# An antibody Fv against the helices of sigma-70

An arginine projects from a helix of the bacterial RNA polymerase subunit sigma-70, where both chains of an antibody Fv meet it. All structures here are computed, and each effect comes from comparing predicted interfaces rather than from measurement.

Target: MPRSQYIREQKQRREEIRAYHDDQDHTWPETARHYGTTESNVKQLAYRARKERAREAEEAAKGPTLFDIDLDEVS

Starting design: VH: EVQLVQSGAEVKKPGESLRISCKGSGYSFTSDWISWVRQMPGKGLEWMGRIDPSDSDTNYSPSFQGHVTLSADKSISTAYLQWSSLKASDTAIYYCARPGDWLSLGFDSWGQGTLVTVSS VL: DIQMTQSPSSLSASVGDRVTITCRASQSVLYDLNWYQQKPGKAPKLLIYADYILQSGVPSRFSGRLSGTDFTLTISSLQPEDFATYYCQQTLFDPTTFGQGTKVEIK

This is the structural model for those sequences.
Amino acid sequence: MPRSQYIREQKQRREEIRAYHDDQDHTWPETARHYGTTESNVKQLAYRARKERAREAEEAAKGPTLFDIDLDEVS
Amino acid sequence: EVQLVQSGAEVKKPGESLRISCKGSGYSFTSDWISWVRQMPGKGLEWMGRIDPSDSDTNYSPSFQGHVTLSADKSISTAYLQWSSLKASDTAIYYCARPGDWLSLGFDSWGQGTLVTVSS
Amino acid sequence: DIQMTQSPSSLSASVGDRVTITCRASQSVLYDLNWYQQKPGKAPKLLIYADYILQSGVPSRFSGRLSGTDFTLTISSLQPEDFATYYCQQTLFDPTTFGQGTKVEIK
């Protein structure tokens, strides 16, 4: 499997696990059973997803800059 | 600047209780987990467990489950590692550590360590 | 639990040498591997995370690589301040586990 595809798939899986617990109101035991792993592991994956979402939200709040627009145009 | 400051060195006898502390500053304390890592004299690093300070949820390494207790007081940005009955084999340096990112959970912040010596 | 095995356990090298430390996981951990440097009497310091990304402030002579099942830390030109013990860590599966360490001694 190509590295970029693996990274993208793992990001998507972490977000799915986070949403299953955080947004769909399943418990950690239910989430662990659904994804076939331990409570500790699903908590870790959800934690990573929450941190990634927080970083993305911070970047979006900055808005586009002149350099971002110019770089997109020239490349 | 993120800092984790630990309580000072301890000298104890077997059977005594102990609680050591790790105070976080320079970040939102409840936004990141705190892990505890043991290093026995001349040995490597062992992950003991972690706590989410926001709700005190804990997860222990199987090797430490039932042997130590992790807790946190988010009102003073402090995490704790506790033994109810120390053994000589608990002699070690204990670190608290915080993951810096989500990619691989690398511990980019560490306390200075607390030396615990347990001898009769 | 995933066991992390480092090799060598120790090595001795001269200033300017290229040094390579290998870490092998008992199961695939792919991109969830970190490297730490620990100097005597000090807390560990994160050098590399996610296999190959340099932590801020780490000199560019340090690099990480995954080749097959082996994770490697390379110091391209050893400096006197690189005397330390190095640890790998996998974080894909709980409990997170460290390698046993590689002690690098400067001649």

Numbering is sequential along each chain. Binder residues carry VH or VL, and all others belong to the target. Each step modifies the incumbent, the best design so far, and its substitutions are discarded unless stated otherwise.

## The loops around Gln44, Tyr47 and Arg48

In step 1, with serine in place of VH Asp57, phenylalanine in place of VH Leu105 and leucine in place of VL Tyr31, the predicted grip loosens sharply. Serine gives up a salt bridge to Lys43. VH Leu105 lies against Gln44, Tyr47 and Arg48, whereas phenylalanine keeps only the latter two. The VL leucine trades Tyr6 for Ile7.

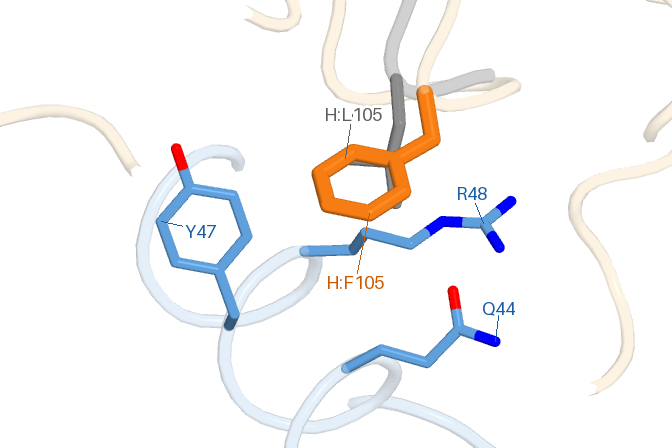
Phenylalanine (orange) in place of VH Leu105 (gray), with target Gln44, Tyr47 and Arg48 (blue). These views use one predicted model apiece and draw its polar contacts as dashes; only those that persist from model to model count as bonds in the text.

For step 2, with histidine in place of VH Ser31, tyrosine in place of VL Leu30 and isoleucine in place of VL Thr91, the modelled interface binds worse. Tyrosine preserves the Tyr6 contact, but backbone hydrogen bonds from VH 31 to Lys51 and from VL 91 to Arg48 disappear.

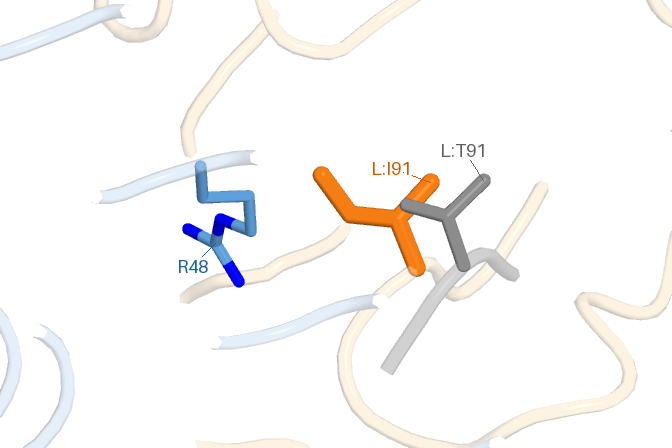
Isoleucine in place of VL Thr91, with Arg48.

Step 3 puts isoleucine in place of both VH Arg50 and VL Tyr31, and phenylalanine in place of VL Thr91. The predicted outcome is a steep decline. The original residues engage Ser40, Arg3, Tyr6, Gln44 and Arg48, but the variant cannot be placed reliably, so its contacts offer no explanation.

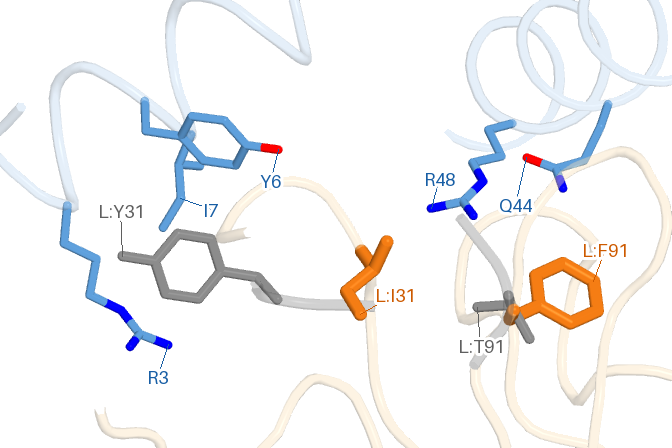
Isoleucine in place of VL Tyr31 and phenylalanine in place of VL Thr91, overlaid on the incumbent's pose with Arg3, Tyr6, Gln44 and Arg48.

Given isoleucine in place of VH Asp32, valine in place of VL Tyr52 and proline in place of VL Leu92, the model expects greatly diminished binding in step 4. The pose is again uncertain, although aliphatic side chains cannot reproduce the aspartate's polar bonds to Tyr47 and Lys51 or the tyrosine's to Arg3.

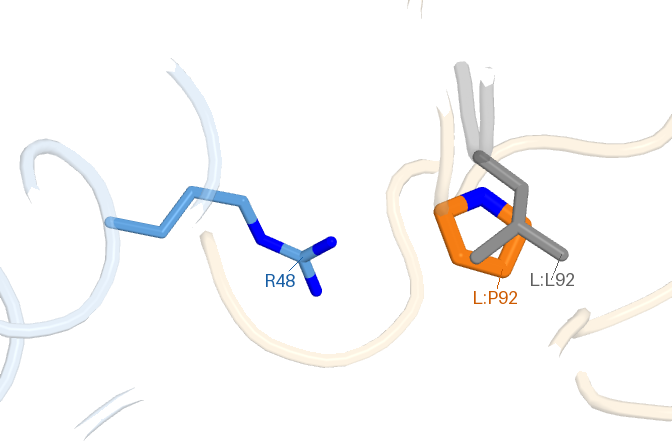
Proline in place of VL Leu92, with Arg48.

In step 5, with valine in place of VH Leu103, phenylalanine in place of VH Leu105 and tryptophan in place of VL Tyr31, the computed grip loosens greatly. Valine and tryptophan keep their predecessors' contacts. As in step 1, phenylalanine loses Gln44 and VH Pro99 comes off Tyr47, suggesting that the ring fits poorly.

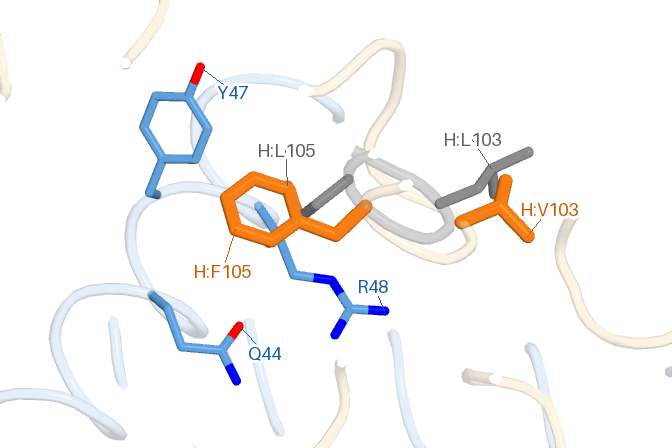
Phenylalanine in place of VH Leu105 and valine in place of VH Leu103, with Gln44, Tyr47 and Arg48.

For step 6, with serine in place of VH Asn59, glycine in place of VH Leu105 and isoleucine in place of VL Phe93, the interface is predicted to bind worse. Serine and isoleucine remain peripheral. Glycine, lacking a side chain, only grazes Arg48, and VL Asp94 loses its hydrogen bond to Gln44.

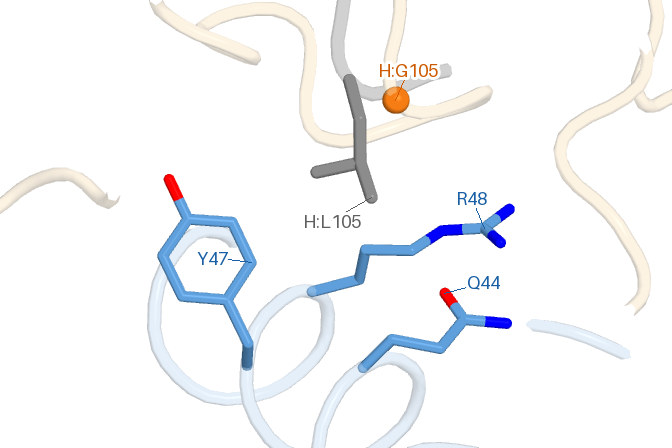
Glycine in place of VH Leu105, with Gln44, Tyr47 and Arg48.

## The Arg3 patch and the neighbouring helix

Step 7 puts tyrosine in place of VH Asn59, leucine in place of VL Tyr31 and aspartate in place of VL Tyr52. Predicted binding improves, and all three substitutions enter the incumbent. Tyrosine rests on Ser40, which asparagine scarcely reaches, and leucine covers Tyr6 and Ile7 instead of Arg3 and Tyr6. Aspartate turns a hydrogen bond with Arg3 into a salt bridge. Each suits its surroundings, but their contributions cannot be separated.

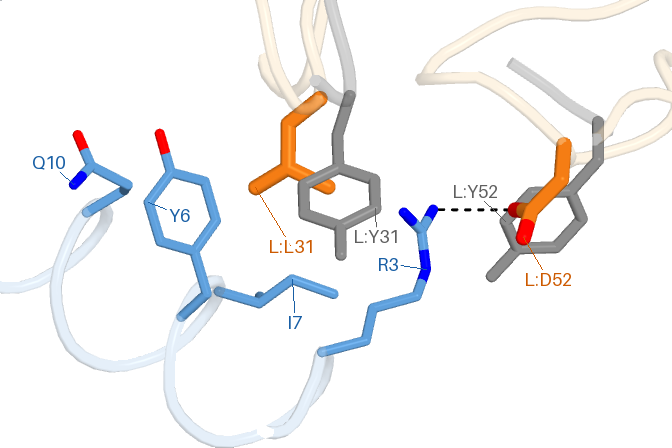
Leucine in place of VL Tyr31 and aspartate in place of VL Tyr52, with Arg3, Tyr6 and Ile7.

Given glycine in place of VH Leu105, serine in place of VL Asp32 and phenylalanine in place of VL Leu92, the model expects diminished binding in step 8. Glycine again sheds the central packing, and serine reduces a salt bridge with Arg48 to a hydrogen bond. Phenylalanine's new contacts with Asn41 and Leu45 apparently do not compensate.

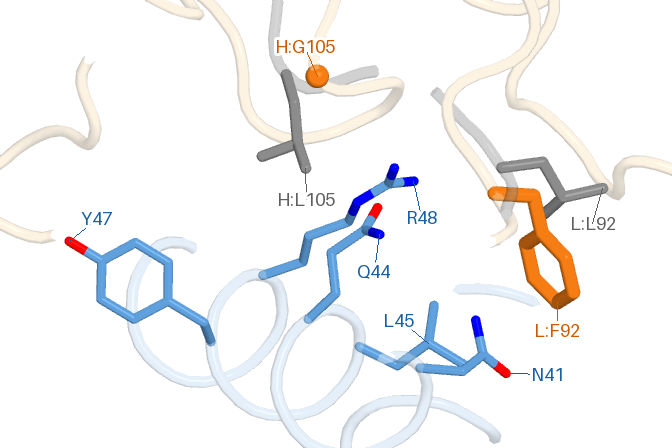
Phenylalanine in place of VL Leu92 and glycine in place of VH Leu105, with Asn41, Leu45, Tyr47 and Arg48.

In step 9, with proline in place of VH Leu105, phenylalanine in place of VL Leu31 and threonine in place of VL Asp51, the predicted grip loosens sharply. Proline retains only Arg48, phenylalanine loses Ile7, and neutral threonine forfeits a salt bridge to Arg3.

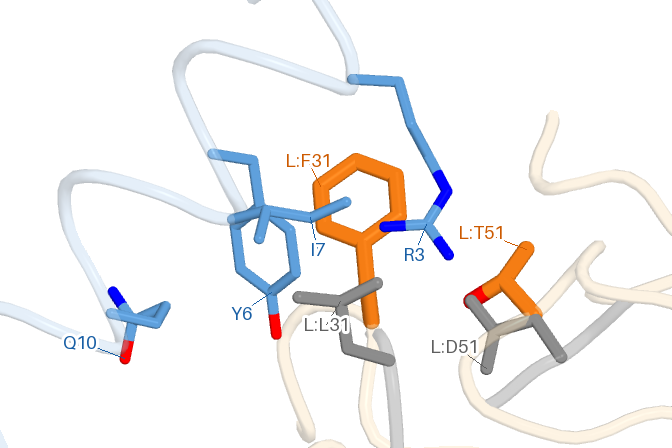
Phenylalanine in place of VL Leu31 and threonine in place of VL Asp51, with Arg3, Tyr6 and Ile7.

For step 10, with threonine in place of VH Ser31, tryptophan in place of VH Ser104 and tyrosine in place of VL Thr91, the modelled interface binds far worse. VH 31 gains a backbone bond to Lys51, but tryptophan finds no steady partner and VL 91 loses its backbone bonds to Gln44 and Arg48. The added bulk may shift the loops.

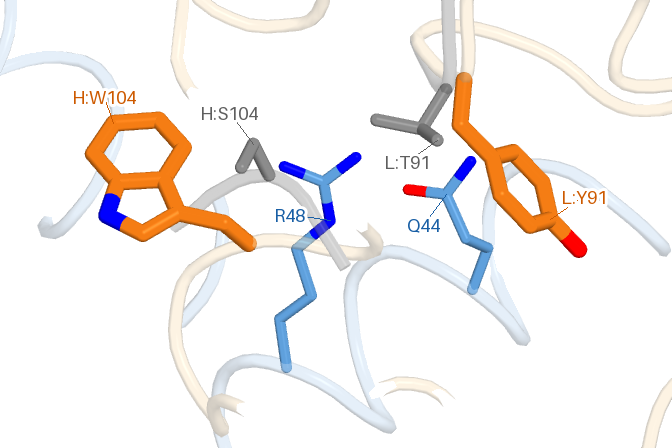
Tyrosine in place of VL Thr91 and tryptophan in place of VH Ser104, with Gln44 and Arg48.

## The helical face from Ser40 to Arg55

Step 11 puts tyrosine in place of VH Asp32, lysine in place of VH Tyr59 and asparagine in place of VH Ser104. The computed outcome is a decline. Lysine still meets Ser40, but tyrosine merely leans on Lys51, without aspartate's salt bridge or its hydrogen bond to Tyr47. VH Leu105 also loses Gln44 and Tyr47.

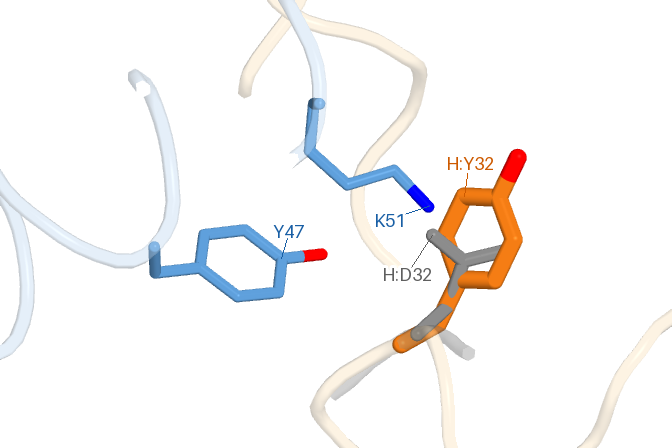
Tyrosine in place of VH Asp32, with Tyr47 and Lys51.

Given phenylalanine in place of VH Trp33, proline in place of VH Trp102 and glycine in place of VH Leu105, the model expects essentially unaltered binding in step 12. Phenylalanine keeps Gln44 and Tyr47, proline meets Lys51 and Glu52 but loses Arg48 and Arg55, and glycine makes little contact. Gains elsewhere, including a backbone bond from VH Pro99 to Tyr47, may offset the losses.

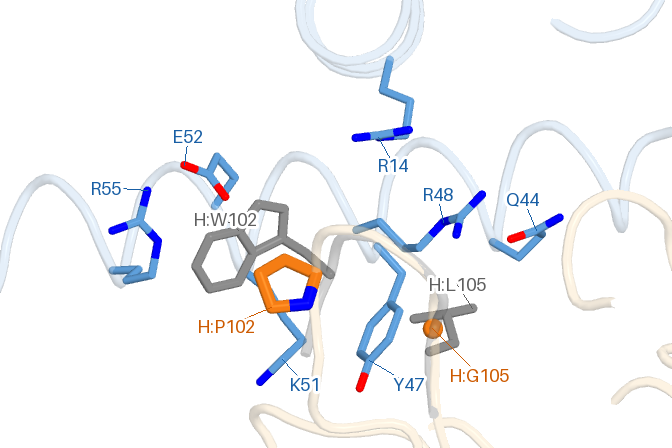
Proline in place of VH Trp102 and glycine in place of VH Leu105, with Tyr47, Arg48, Lys51 and Glu52.

In step 13, with isoleucine in place of VH Tyr59, glutamine in place of VH Leu105 and methionine in place of VL Leu30, the predicted grip loosens greatly. Methionine keeps Tyr6, but isoleucine only brushes Ser40, and polar glutamine gives up the packing against Gln44 and Tyr47.

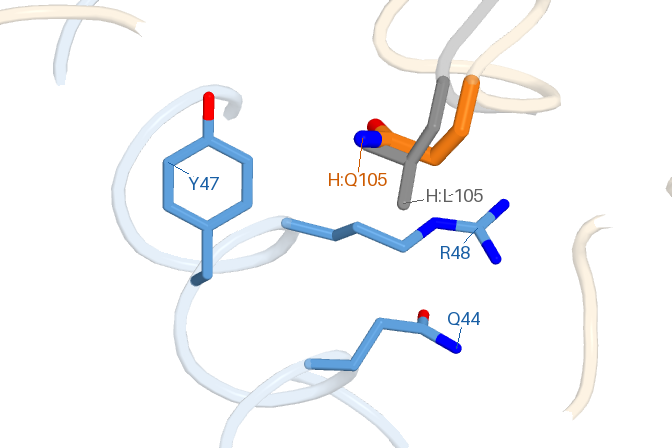
Glutamine in place of VH Leu105, with Gln44, Tyr47 and Arg48.

For step 14, with tyrosine in place of VH Ser31, glutamate in place of VH Asp32 and phenylalanine in place of VH Trp102, the modelled interface binds about as well. VH 31 stays marginal, and glutamate preserves the bonds to Tyr47 and Lys51. Phenylalanine covers much the same surface as tryptophan, without its hydrogen bond to Glu52.

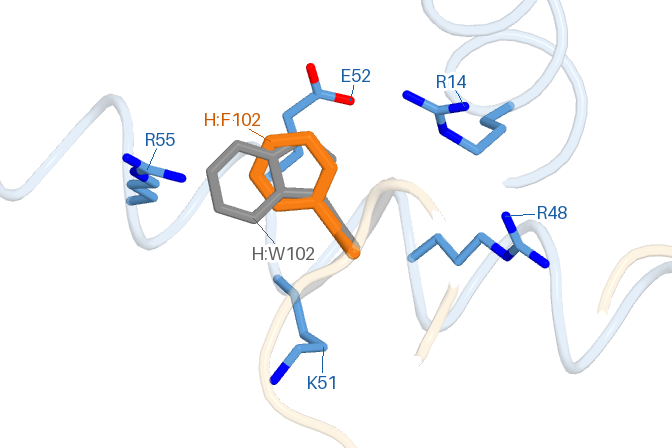
Phenylalanine in place of VH Trp102, with Arg48, Lys51, Glu52 and Arg55.

Step 15 puts alanine in place of VH Ser31, phenylalanine in place of VH Tyr59 and serine in place of VL Phe93. The predicted outcome is little change. Phenylalanine still covers Ser40, suggesting that the hydroxyl is dispensable. Serine gains a hydrogen bond to Asn41, while VL Asp94 loses one to Ser40.

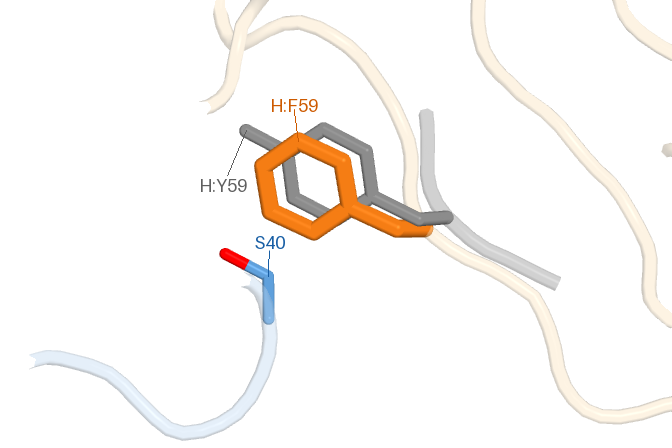
Phenylalanine in place of VH Tyr59, with Ser40.

Given aspartate in place of VH Trp102, glycine in place of VL Leu30 and methionine in place of VL Leu92, the model expects improved binding in step 16, and this variant becomes the incumbent. Aspartate loses the hydrogen bond to Glu52 and sits near its like charge, but gains a salt bridge to Arg55. Glycine largely releases Tyr6 and methionine touches the target only lightly, so the bridge is a plausible cause, though it is not isolated.

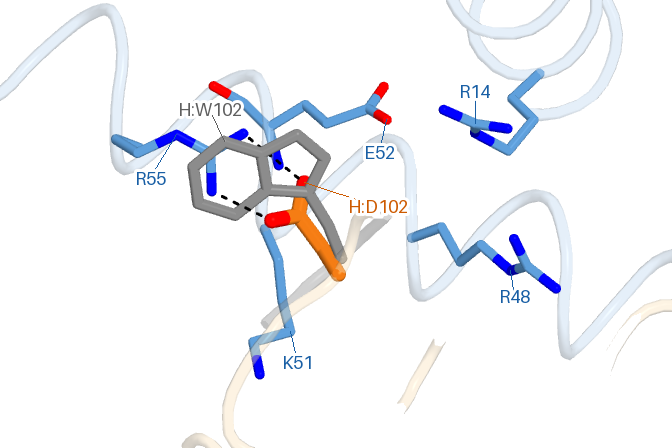
Aspartate in place of VH Trp102, with Arg48, Lys51, Glu52 and Arg55.

In step 17, with glutamate in place of VH Asp57, isoleucine in place of VH Leu105 and methionine in place of VL Phe93, the predicted grip neither tightens nor loosens appreciably. Glutamate retains the Lys43 bridge, isoleucine keeps Gln44 and Arg48 but loses Tyr47, and methionine settles against Asn41.

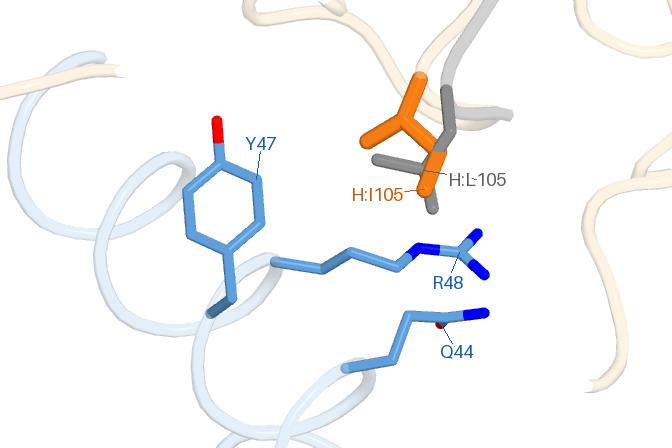
Isoleucine in place of VH Leu105, with Gln44, Tyr47 and Arg48.

## The whole interface

The best design carries the substitutions of steps 7 and 16. Its interface is modelled with confidence, and it is predicted to bind better than the starting design.

Final design: VH: EVQLVQSGAEVKKPGESLRISCKGSGYSFTSDWISWVRQMPGKGLEWMGRIDPSDSDTYYSPSFQGHVTLSADKSISTAYLQWSSLKASDTAIYYCARPGDDLSLGFDSWGQGTLVTVSS VL: DIQMTQSPSSLSASVGDRVTITCRASQSVGLDLNWYQQKPGKAPKLLIYADDILQSGVPSRFSGRLSGTDFTLTISSLQPEDFATYYCQQTMFDPTTFGQGTKVEIK

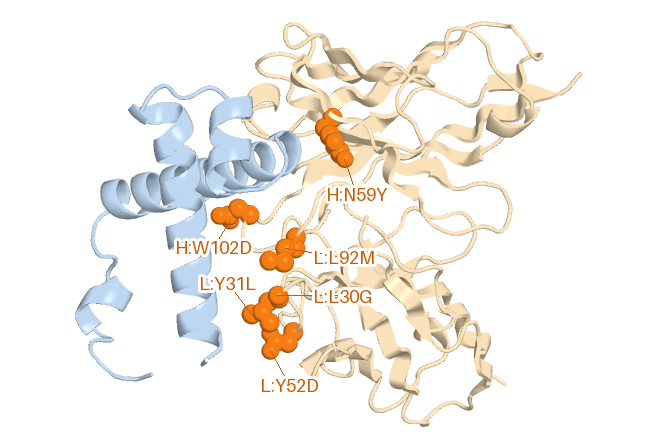
The final complex, with the target pale blue, the binder pale orange and the substituted side chains as orange spheres.

The predictions favor acidic side chains facing this target's basic residues: VH 32 at Lys51, VH 57 at Lys43, VH 102 at Arg55, VL 32 at Arg48, and VL 51 and VL 52 at Arg3. Glutamate appears acceptable at the first two. For packing, they favor aromatic rings at VH 33 against Tyr47 and VH 59 against Ser40, leucine at VL 31 over Tyr6 and Ile7, and leucine or isoleucine at VH 105. VL Thr91 and VL Asp94 supply hydrogen bonds along the helix.

The predictions weigh against removing these salt bridges, enlarging VL 91, or putting phenylalanine, proline or glutamine at VH 105, where glycine at best breaks even. Because every step combines substitutions, each preference remains an inference.